# Helix Against Strand: A Binder for a Thioesterase Domain

The target is a thioesterase domain-containing protein from an unclassified member of the Actinomycetota.

Target sequence: MTASVTPLRLETARVALLRVDETTDERRAEVRVFLQWEGEDHVGVVAGDPAASGRAGLVAAATLRAVASLDDQDYRLVDTSTAQSGGATIALVVVEDPDGGRPLVGTTVIDEDNRQVAFAKASLDAVNRRLGHHG

Starting design, a 90-residue minibinder: HEEEEESEEERRRKEKEKKFRRSLRRIIRQYVRQGVKAVDDEELEEEQIKSFMKYLEDLARDFYKGDEEKAKKVMKELKKDFKREFKKQQ

Predicted starting complex, target first:
Amino acid sequence: MTASVTPLRLETARVALLRVDETTDERRAEVRVFLQWEGEDHVGVVAGDPAASGRAGLVAAATLRAVASLDDQDYRLVDTSTAQSGGATIALVVVEDPDGGRPLVGTTVIDEDNRQVAFAKASLDAVNRRLGHHG
Amino acid sequence: HEEEEESEEERRRKEKEKKFRRSLRRIIRQYVRQGVKAVDDEELEEEQIKSFMKYLEDLARDFYKGDEEKAKKVMKELKKDFKREFKKQQ
């Protein structure tokens, strides 16, 4: 039991999602996710196939790269999907637990106002309780 | 004619600006490190860099509302910072 020896870390404010940008041409799409943590901005960038069907994964992966600079952890994206429930469309993101445990899962409701950022929000939801913990 | 309250407000403004400038430099470094490594095609690179620099421009213009000359000066500095970081990754 080493929990008693884990250094106390100051619990930080929740990460704020600032913006999700995309630049796409015939050869690639680039997604940039901007976060704010402890009053400072961070960005994660991913490039990939320009097909629209892959956008959710690019957004999620870019979000996890932005998070990596906060937590010194590689959060590997496992899957993105949508689900329908009670008339709501739900963004679902699954992330590999860096400690080998059960997958981390995040969700958010998709609506007209958040469609571009929904998978970034779901990605943050998946890793939220891991943010701010530093060795 | 300056009041003490204006001096304290000036101190807060300088501190906010310092943090803002530091954040901009961080996101430039992060972008160049992550984005440039993913792109070996110069044509694709130009359009994506333009989009990124537009974002920085919007941030600076918003932060320096009412002081367009300051925003322009900061944008010149950011472009130099970007080029310097870009050369480092070559």
């Amino acid at each position: 039991m080493t929990a008693s020896v884990t250094p106390l870390r100051l619990e930080t404010a929740r990460v704020a999602l600032l913006r999700v940008d995309e630049t796409t041409d015939e050869r690639r799409a680039e997604v940039r996710v901007f976060l704010q943590w402890e009053g400072e901005d961070h960005v994660g960038v991913v490039a990939g196939d320009p097909a629209a069907s892959g956008r959710a994964g690019l957004v999620a992966a870019a979000t996890l790269r932005a998070v990596a600079s906060l937590d010194d952890q590689d959060y590997r994206l496992v899957d993105t999907s949508t689900a329908q429930s009670g008339g709501a469309t739900i963004a679902l993101v699954v992330v590999e637990d860096p400690d080998g445990g059960r997958p981390l899962v995040g969700t958010t409701v998709i609506d007209e106002d958040n469609r571009q950022v929904a998978f970034a929000k779901a990605s943050l939801d998946a890793v939220n309780r891991r943010l701010g913990h530093h060795g | 004619h300056e009041e003490e309250e204006e001096s304290e407000e000036e101190r807060r403004r300088k501190e906010k600006e310092k943090k803002f400038r530091r954040s901009l430099r961080r996101i430039i470094r992060q972008y160049v490190r992550q984005g440039v490594k993913a792109v070996d095609d110069e044509e694709l690179e130009e359009e994506q860099i333009k989009s990124f620099m537009k974002y920085l421009e919007d941030l600076a213009r918003d932060f320096y509302k009412g002081d367009e000359e300051k925003a322009k000066k900061v944008m010149k500095e950011l472009k130099k910072d970007f080029k310097r970081e870009f050369k480092k990754q070559q």

Every structure and every effect on binding described here was computed by a structural model, not measured; the effects are likely, but remain unverified.

## 1. L59R

The first mutation, L59R, put a long, positively charged side chain in place of a greasy one on the binder's helix 2. It was predicted to strengthen binding, and the design became the current lead. In the starting design, L59 had no steady contact with the target. R59 formed a salt bridge with the target's D41, an acidic residue on a strand. Elsewhere, the binder's K19 gained contacts with the target's E38, G39 and E40, while S51 lost its contact with T23. The likeliest reason for the gain is charge: an idle leucine gave way to an arginine that could pair with an acid.

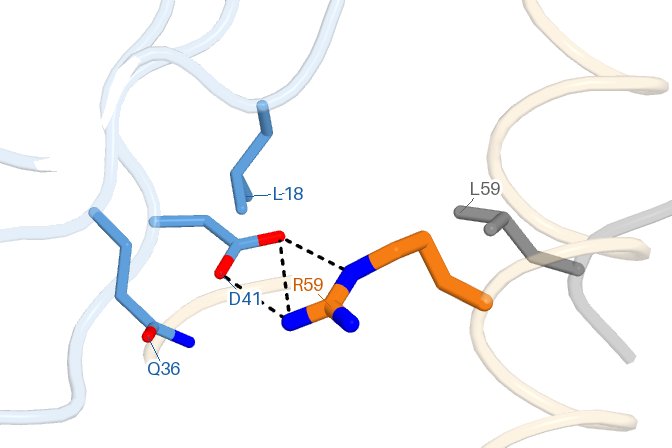
Close-up of L59R, with the old side chain in gray, the new one in orange and the target's L18, Q36 and D41 in blue. Here and below, any dashes link polar atoms that lie close in one sampled model; the text follows the consensus of the predictions, so the two can differ.

## 2. F52Y

F52Y added a hydroxyl group to an aromatic ring in helix 2 of the binder. It was predicted to weaken binding, so the L59R design stayed the current lead. F52 had lain against the target's R32 and F34, neighbors on a strand. Y52 kept its contact with F34 but lost the one with R32. Two residues on helix 1 lost something too: Q30 its hydrogen bond to the backbone of V43, and Y31 its contact with the side of E30. The ring itself was preserved, so the added polarity beside the target's phenylalanine may be what cost the design.

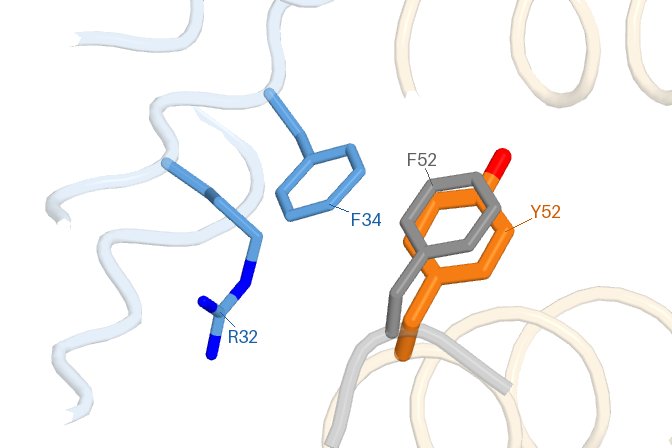
Close-up of F52Y with the target's R32 and F34.

## 3. I27L

Position 27 lies on the binder's helix 1, facing the target's F34, D41, H42 and V43. I27L kept the side chain greasy and the same size, but moved its branch point. It was predicted to strengthen binding, and the design, now carrying both L59R and I27L, became the current lead. L27 touched the same four target residues as I27 had. The contacts K19 had gained with E38, G39 and E40 disappeared, yet the prediction still improved, so those contacts were evidently not essential. The contact list doesn't account for the gain; a better fit of leucine's shape is possible, but only a guess.

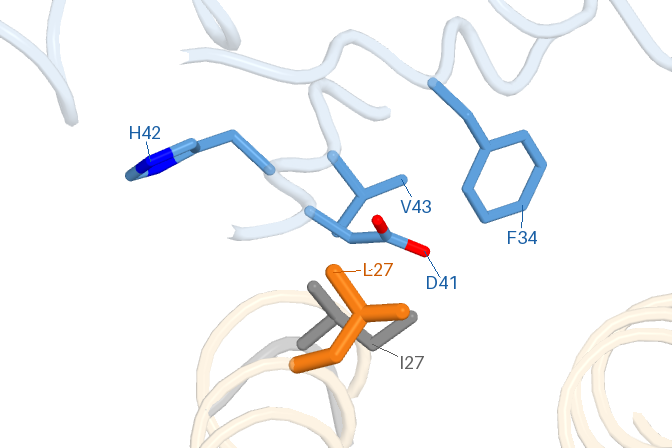
Close-up of I27L with the target's F34, D41, H42 and V43.

## 4. L44Q

L44Q replaced a greasy side chain near the start of helix 2 with a polar one of similar length. It was predicted to weaken binding, and the current lead was unchanged. L44 had rested against R28, in a loop of the target. Q44 kept that contact and added a hydrogen bond from its side chain to the backbone of R28. On paper the mutation gained an interaction, yet the design fared worse. This suggests that the greasy character of leucine was worth more here than one extra hydrogen bond.

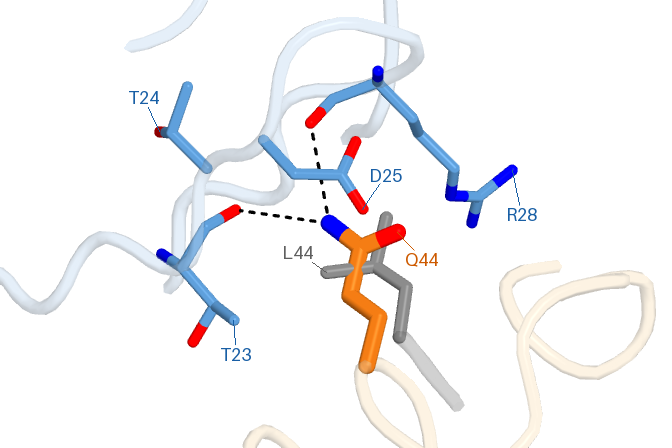
Close-up of L44Q with the target's T23, T24, D25 and R28.

## 5. Y31R

Y31R exchanged an aromatic side chain on helix 1 for a flexible, positively charged one. It was predicted to weaken binding, and the current lead was kept. Y31 had done two jobs: it formed a hydrogen bond with the target's E30 and lay against R32 and V45. R31 replaced the hydrogen bond with a salt bridge to E30 and still touched V45, but lost contact with R32. Around it, L27 lost its contact with F34, and Q34 lost a hydrogen bond to the backbone of V43. Pairing with E30 was therefore not enough. The new positive charge had the target's own R32 nearby, which may have offset the benefit.

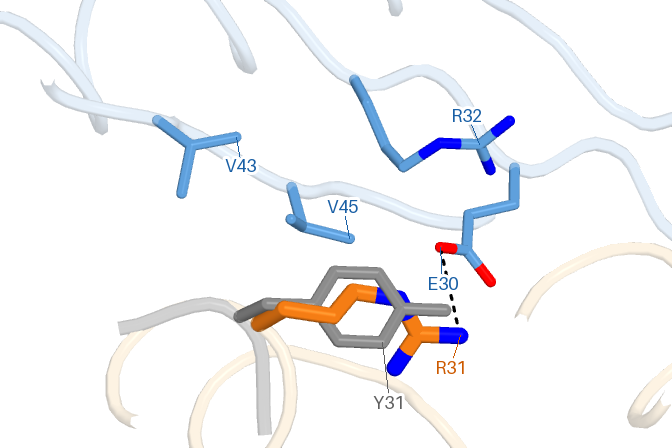
Close-up of Y31R with the target's E30, R32, V43 and V45.

## 6. Y31V

Y31V, at the same position, cut the tyrosine down to a small, greasy side chain. It was predicted to weaken binding greatly, and the current lead stood. The model could not settle on a reliable placement for this design, so there are no new contacts to compare. What valine cannot supply is clear, however: it has neither a ring to cover R32 and V45 nor a polar group to bond with E30. Arginine, which kept a link to E30, was predicted to do less harm. Together the two mutations suggest that tyrosine's mixture of aromatic surface and polar tip suited this patch.

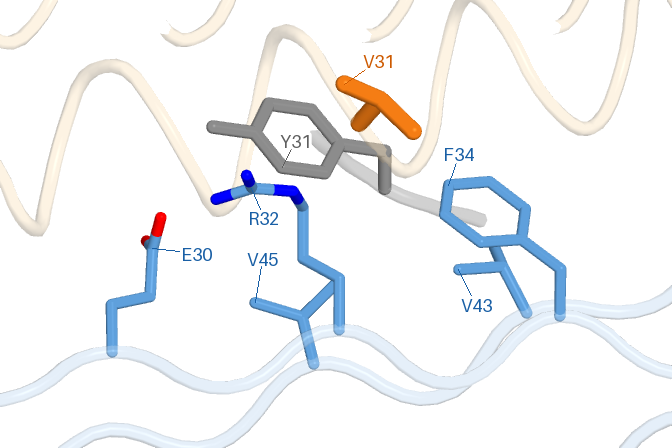
Close-up of Y31V with the target's E30, R32, F34, V43 and V45.

## 7. Q34L

Q34L replaced a polar side chain on helix 1 with a greasy one of similar size. It was predicted to weaken binding greatly, and the current lead did not change. The side chain of Q34 had formed hydrogen bonds to the backbone of V43 and V45, on a strand of the target, while lying against G44 and V45. Leucine can fill a similar space but cannot form those hydrogen bonds, which is the probable reason for the loss. The model gave no dependable position for the altered binder, so its actual contacts remain unknown.

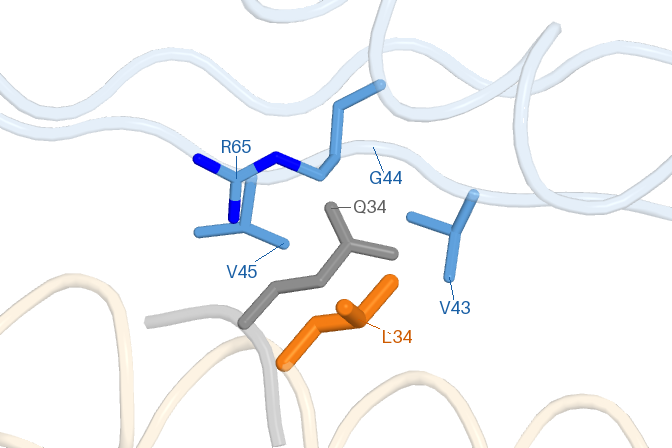
Close-up of Q34L with the target's V43, G44, V45 and R65.

## 8. L44K

L44K returned to position 44, this time with a long, positively charged side chain. It was predicted to weaken binding greatly, and the current lead remained in place. K44 gave up L44's contact with R28 and lay against D25, an acidic residue in the same region of the target. No salt bridge formed. Elsewhere, Q30 gained a hydrogen bond to S69 and Q48 gained one to E30, while Y31 lost its own to E30. The positive charge, with R28 close by, probably made lysine a poorer choice than the uncharged glutamine tried before it.

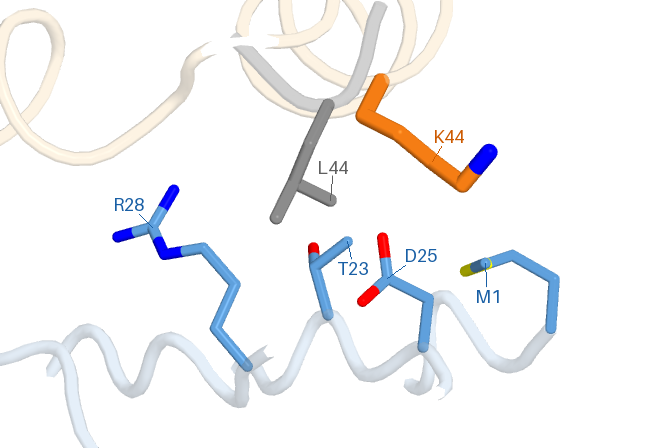
Close-up of L44K with the target's M1, T23, D25 and R28.

## 9. R59D

R59D reversed the charge at the position first changed by L59R. It was predicted to weaken binding, and the current lead kept its arginine. R59 had formed a salt bridge with the target's D41. D59 instead placed a negative charge close to that same acid, where like charges should repel. L27 also lost its contact with F34, so the disturbance may have reached beyond helix 2. Set beside L59R, this result supports the view that a positive charge suits position 59.

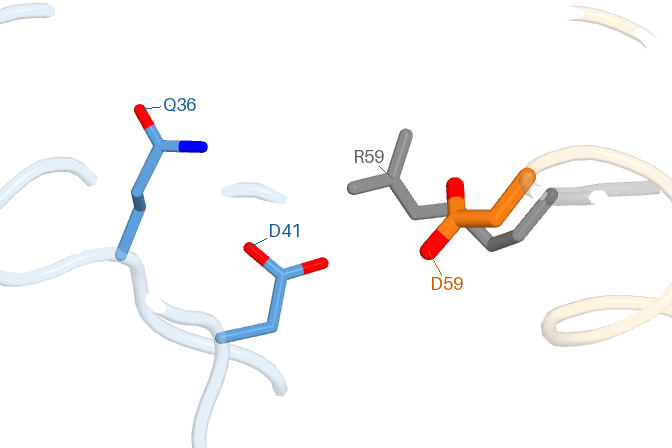
Close-up of R59D with the target's Q36 and D41.

## 10. Q34R

Q34R put a longer, positively charged side chain where glutamine had bonded to the backbone of V43 and V45. It was predicted to weaken binding greatly, and the current lead was retained. As with leucine at this position, the model found no trustworthy placement, so the fate of the individual contacts can't be read. Arginine, unlike leucine, is able to form hydrogen bonds, so polarity alone did not satisfy this site. Its extra length and its charge are the likely obstacles.

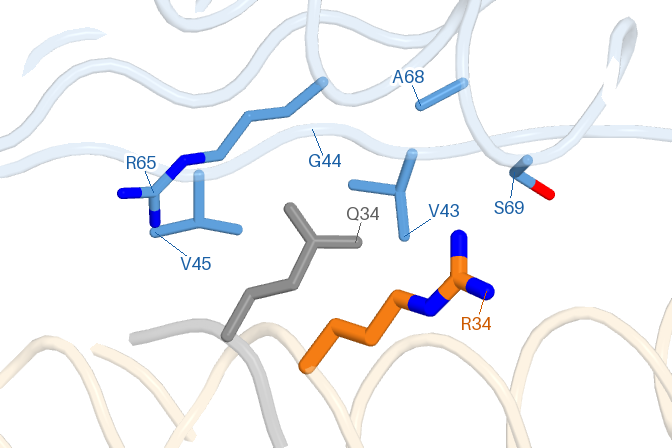
Close-up of Q34R with the target's V43, G44, V45, R65, A68 and S69.

## 11. E47N

E47N removed a negative charge from helix 2 and shortened the side chain. It was predicted to leave binding about the same, so the design did not displace the current lead. E47 had rested against T23, on a strand of the target, and N47 made only marginal contact with it. Losing most of that contact made little difference, which suggests that E47 was contributing little to begin with.

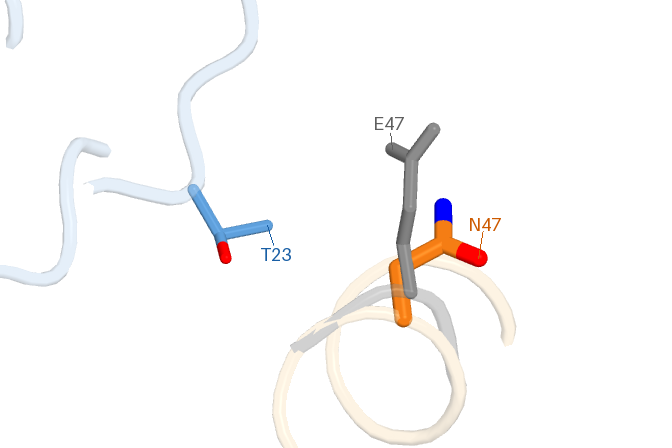
Close-up of E47N with the target's T23.

## 12. F52Y

F52Y was tried again, now on a lead that also carried I27L. It was again predicted to weaken binding, and phenylalanine stayed in the current lead. This time F52 had been touching only F34, and Y52 touched both R32 and F34. In the earlier trial the contact with R32 had been lost; here it was gained, and the outcome was the same. Contact with R32 therefore can't explain the result. Several neighbors also lost contacts: L27 with F34, Q34 with G44, and Y55 its hydrogen bond to the target's D41. The explanation that fits both trials is that a hydroxyl group is unwelcome beside F34.

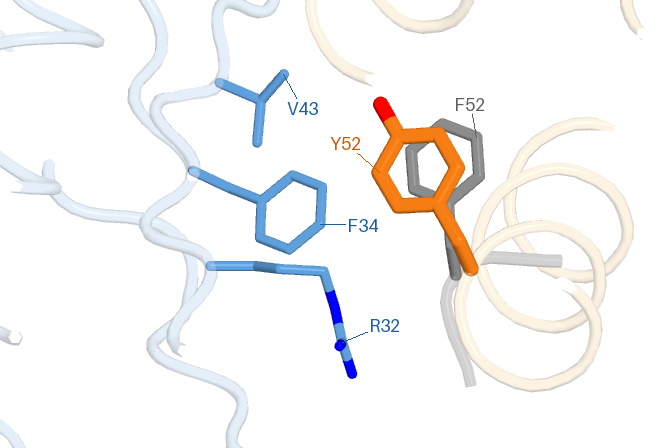
Close-up of F52Y with the target's R32, F34 and V43.

## 13. Q48A

Q48A trimmed a polar side chain on helix 2 to a single methyl group. It was predicted to strengthen binding greatly, and the design became the current lead, carrying L59R, I27L and Q48A. Q48 had lain against the target's T23 and E30; A48 kept T23 and gave up E30. Meanwhile L44, one turn earlier on the helix, gained contacts with T24 and D25, and E47 lost its contact with T23. A smaller side chain at 48 may have let this part of the helix sit better against the target, with L44 benefiting. The size of the predicted gain is more than the contacts alone would suggest.

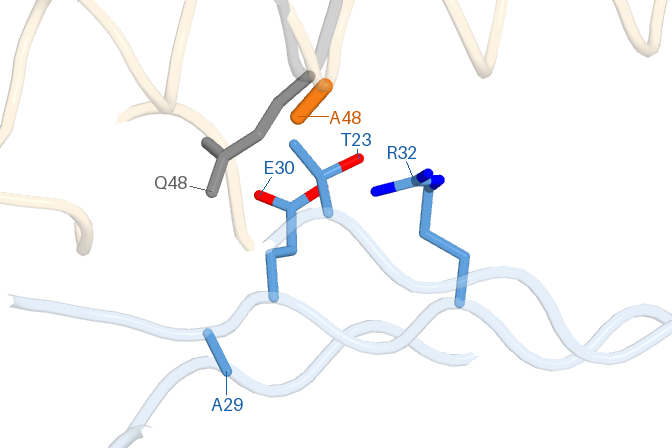
Close-up of Q48A with the target's T23, A29, E30 and R32.

## 14. S51H

S51H replaced a small polar side chain on helix 2 with a larger, ring-shaped one. It was predicted to leave binding about the same, and the current lead was not replaced. S51 had formed a hydrogen bond with the target's R32. H51 lost it and only grazed T23 and R32. Q34 gained a contact with R65, and E47 one with T23, which may have made up for the loss. Either way, the hydrogen bond from S51 does not appear to be critical.

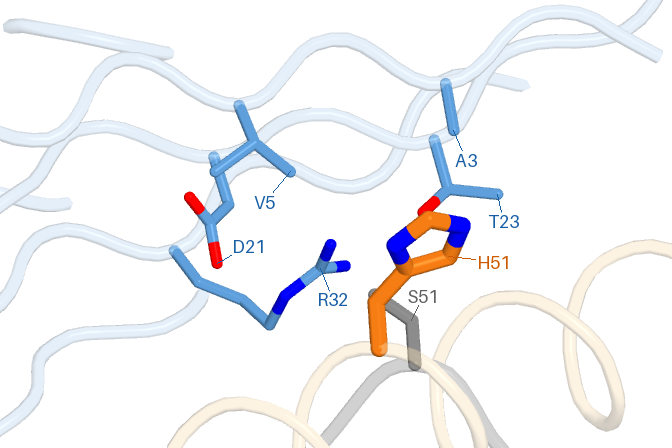
Close-up of S51H with the target's A3, V5, D21, T23 and R32.

## 15. L27F

L27F placed a bulky aromatic ring at the position where leucine had replaced isoleucine. It was predicted to weaken binding greatly, and the current lead kept L27. F27 touched the same four target residues as before: F34, D41, H42 and V43. The changes lay elsewhere. S51 gained a hydrogen bond to D21, L44 lost its contact with D25, and the binder's D58 lost its salt bridge with R19. The direct contacts don't explain so large a drop. The ring's extra bulk may have shifted the binder, at the expense of contacts farther away.

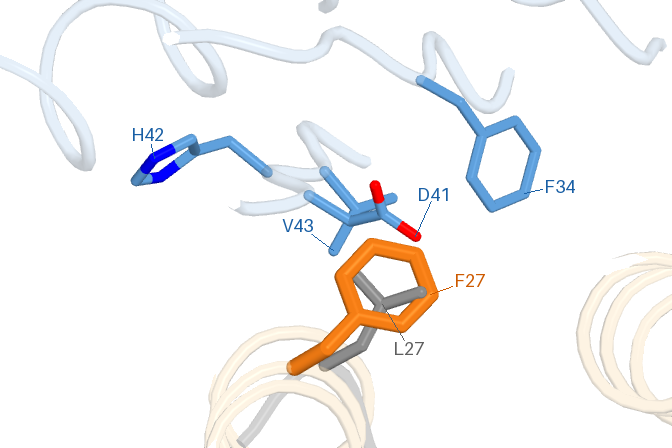
Close-up of L27F with the target's F34, D41, H42 and V43.

## 16. R26K

R26K swapped one positively charged side chain on helix 1 for another. It was predicted to leave binding about the same, and the current lead continued with arginine. R26 had formed a salt bridge with the target's E40, and K26 formed one too. S23 also gained a hydrogen bond to the backbone of the target's D41. The simplest reading is that a positive charge opposite E40 is what counts here, and either residue can provide it.

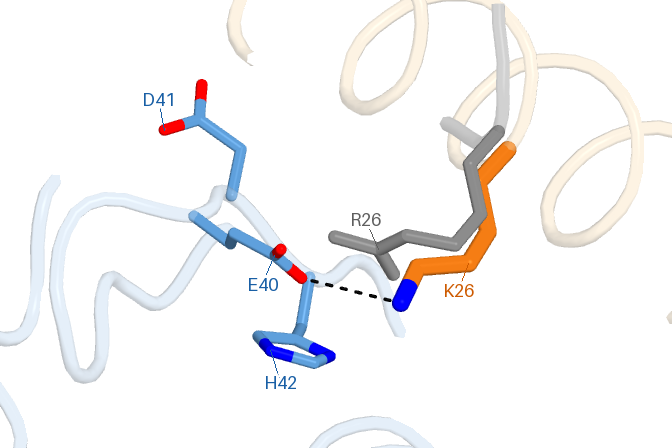
Close-up of R26K with the target's E40, D41 and H42.

## 17. Q34I

Q34I tested another greasy side chain in place of the glutamine on helix 1. It was predicted to weaken binding, and the current lead was left as it was. This time the model did place the binder with some confidence. I34 had lost the hydrogen bonds to the backbone of V43 and V45 and made only slight contact with V45 and R65. S23 and Q30 gained hydrogen bonds, to the backbone of D41 and to S69 respectively, but these did not make up the difference. As with leucine, the missing hydrogen bonds are the probable cause.

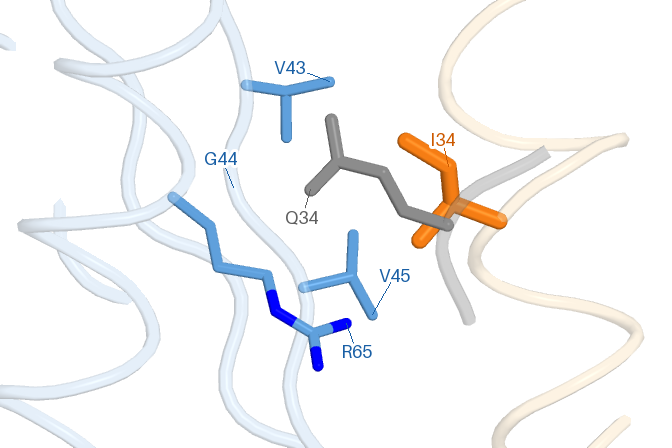
Close-up of Q34I with the target's V43, G44, V45 and R65.

## 18. L44A

L44A shortened the greasy side chain at position 44 to a methyl group. It was predicted to weaken binding, and the current lead was not overtaken. Since Q48A, L44 had been touching T23, T24, D25 and R28. A44 reached only R28. Alanine is uncharged and not polar, so the loss here is most simply put down to size: the side chain was too short to cover the surface leucine had covered.

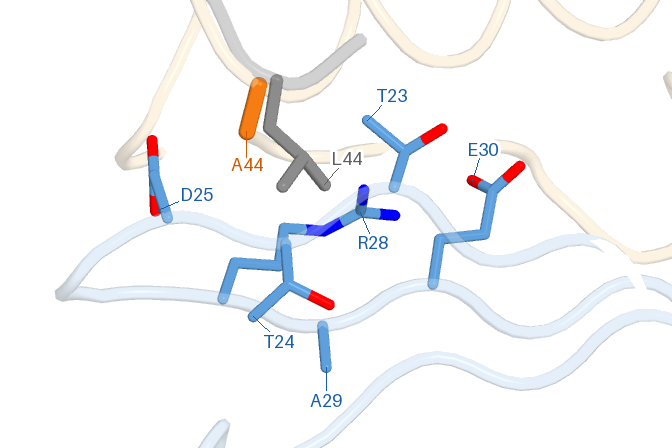
Close-up of L44A with the target's T23, T24, D25, R28, A29 and E30.

## The best design

The best design of the series was the lead established by Q48A. It differs from the start by L59R, I27L and Q48A, and is predicted to bind far more strongly.

Final design: HEEEEESEEERRRKEKEKKFRRSLRRLIRQYVRQGVKAVDDEELEEEAIKSFMKYLEDRARDFYKGDEEKAKKVMKELKKDFKREFKKQQ

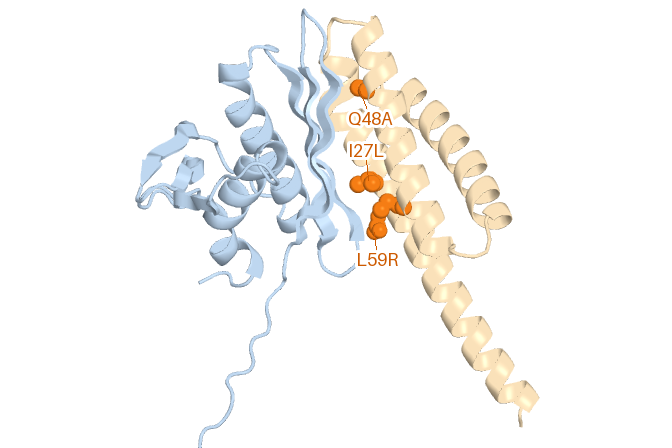
The whole final complex, with the target in pale blue, the binder in pale orange and the side chains that differ from the start shown as orange spheres.

## What this target wants from a binder

The predictions favor two binder helices laid across the target's strands, each position with its own demand. On helix 1, position 34 wants glutamine: its side chain bonds to the backbone of V43 and V45, and leucine, isoleucine and arginine were all predicted to be worse. Position 31 favors tyrosine, which joins a ring over R32 and V45 to a hydrogen bond with E30. Position 27 favors leucine over isoleucine, and over the much bulkier phenylalanine, though the contacts don't show why. Position 26 needs a positive charge to meet E40, from arginine or lysine.

On helix 2, position 44 calls for a greasy side chain long enough to cover T23, T24, D25 and R28; polar, charged and shortened replacements all lost ground, lysine most of all. Position 52 favors a plain phenylalanine against F34, without a hydroxyl group. Position 59 suits arginine, paired with the target's D41, and a negative charge there is best avoided. Position 48 is better small than occupied by glutamine, although alanine was the only alternative tried. Positions 47 and 51 look tolerant, each on the evidence of a single mutation.

The broader lesson is that counting contacts is not enough. L44Q gained a hydrogen bond and was predicted to be worse; Q48A gave up a contact and was predicted to be far better. What the predictions favor is a side chain whose size, charge and polarity all match the patch it faces.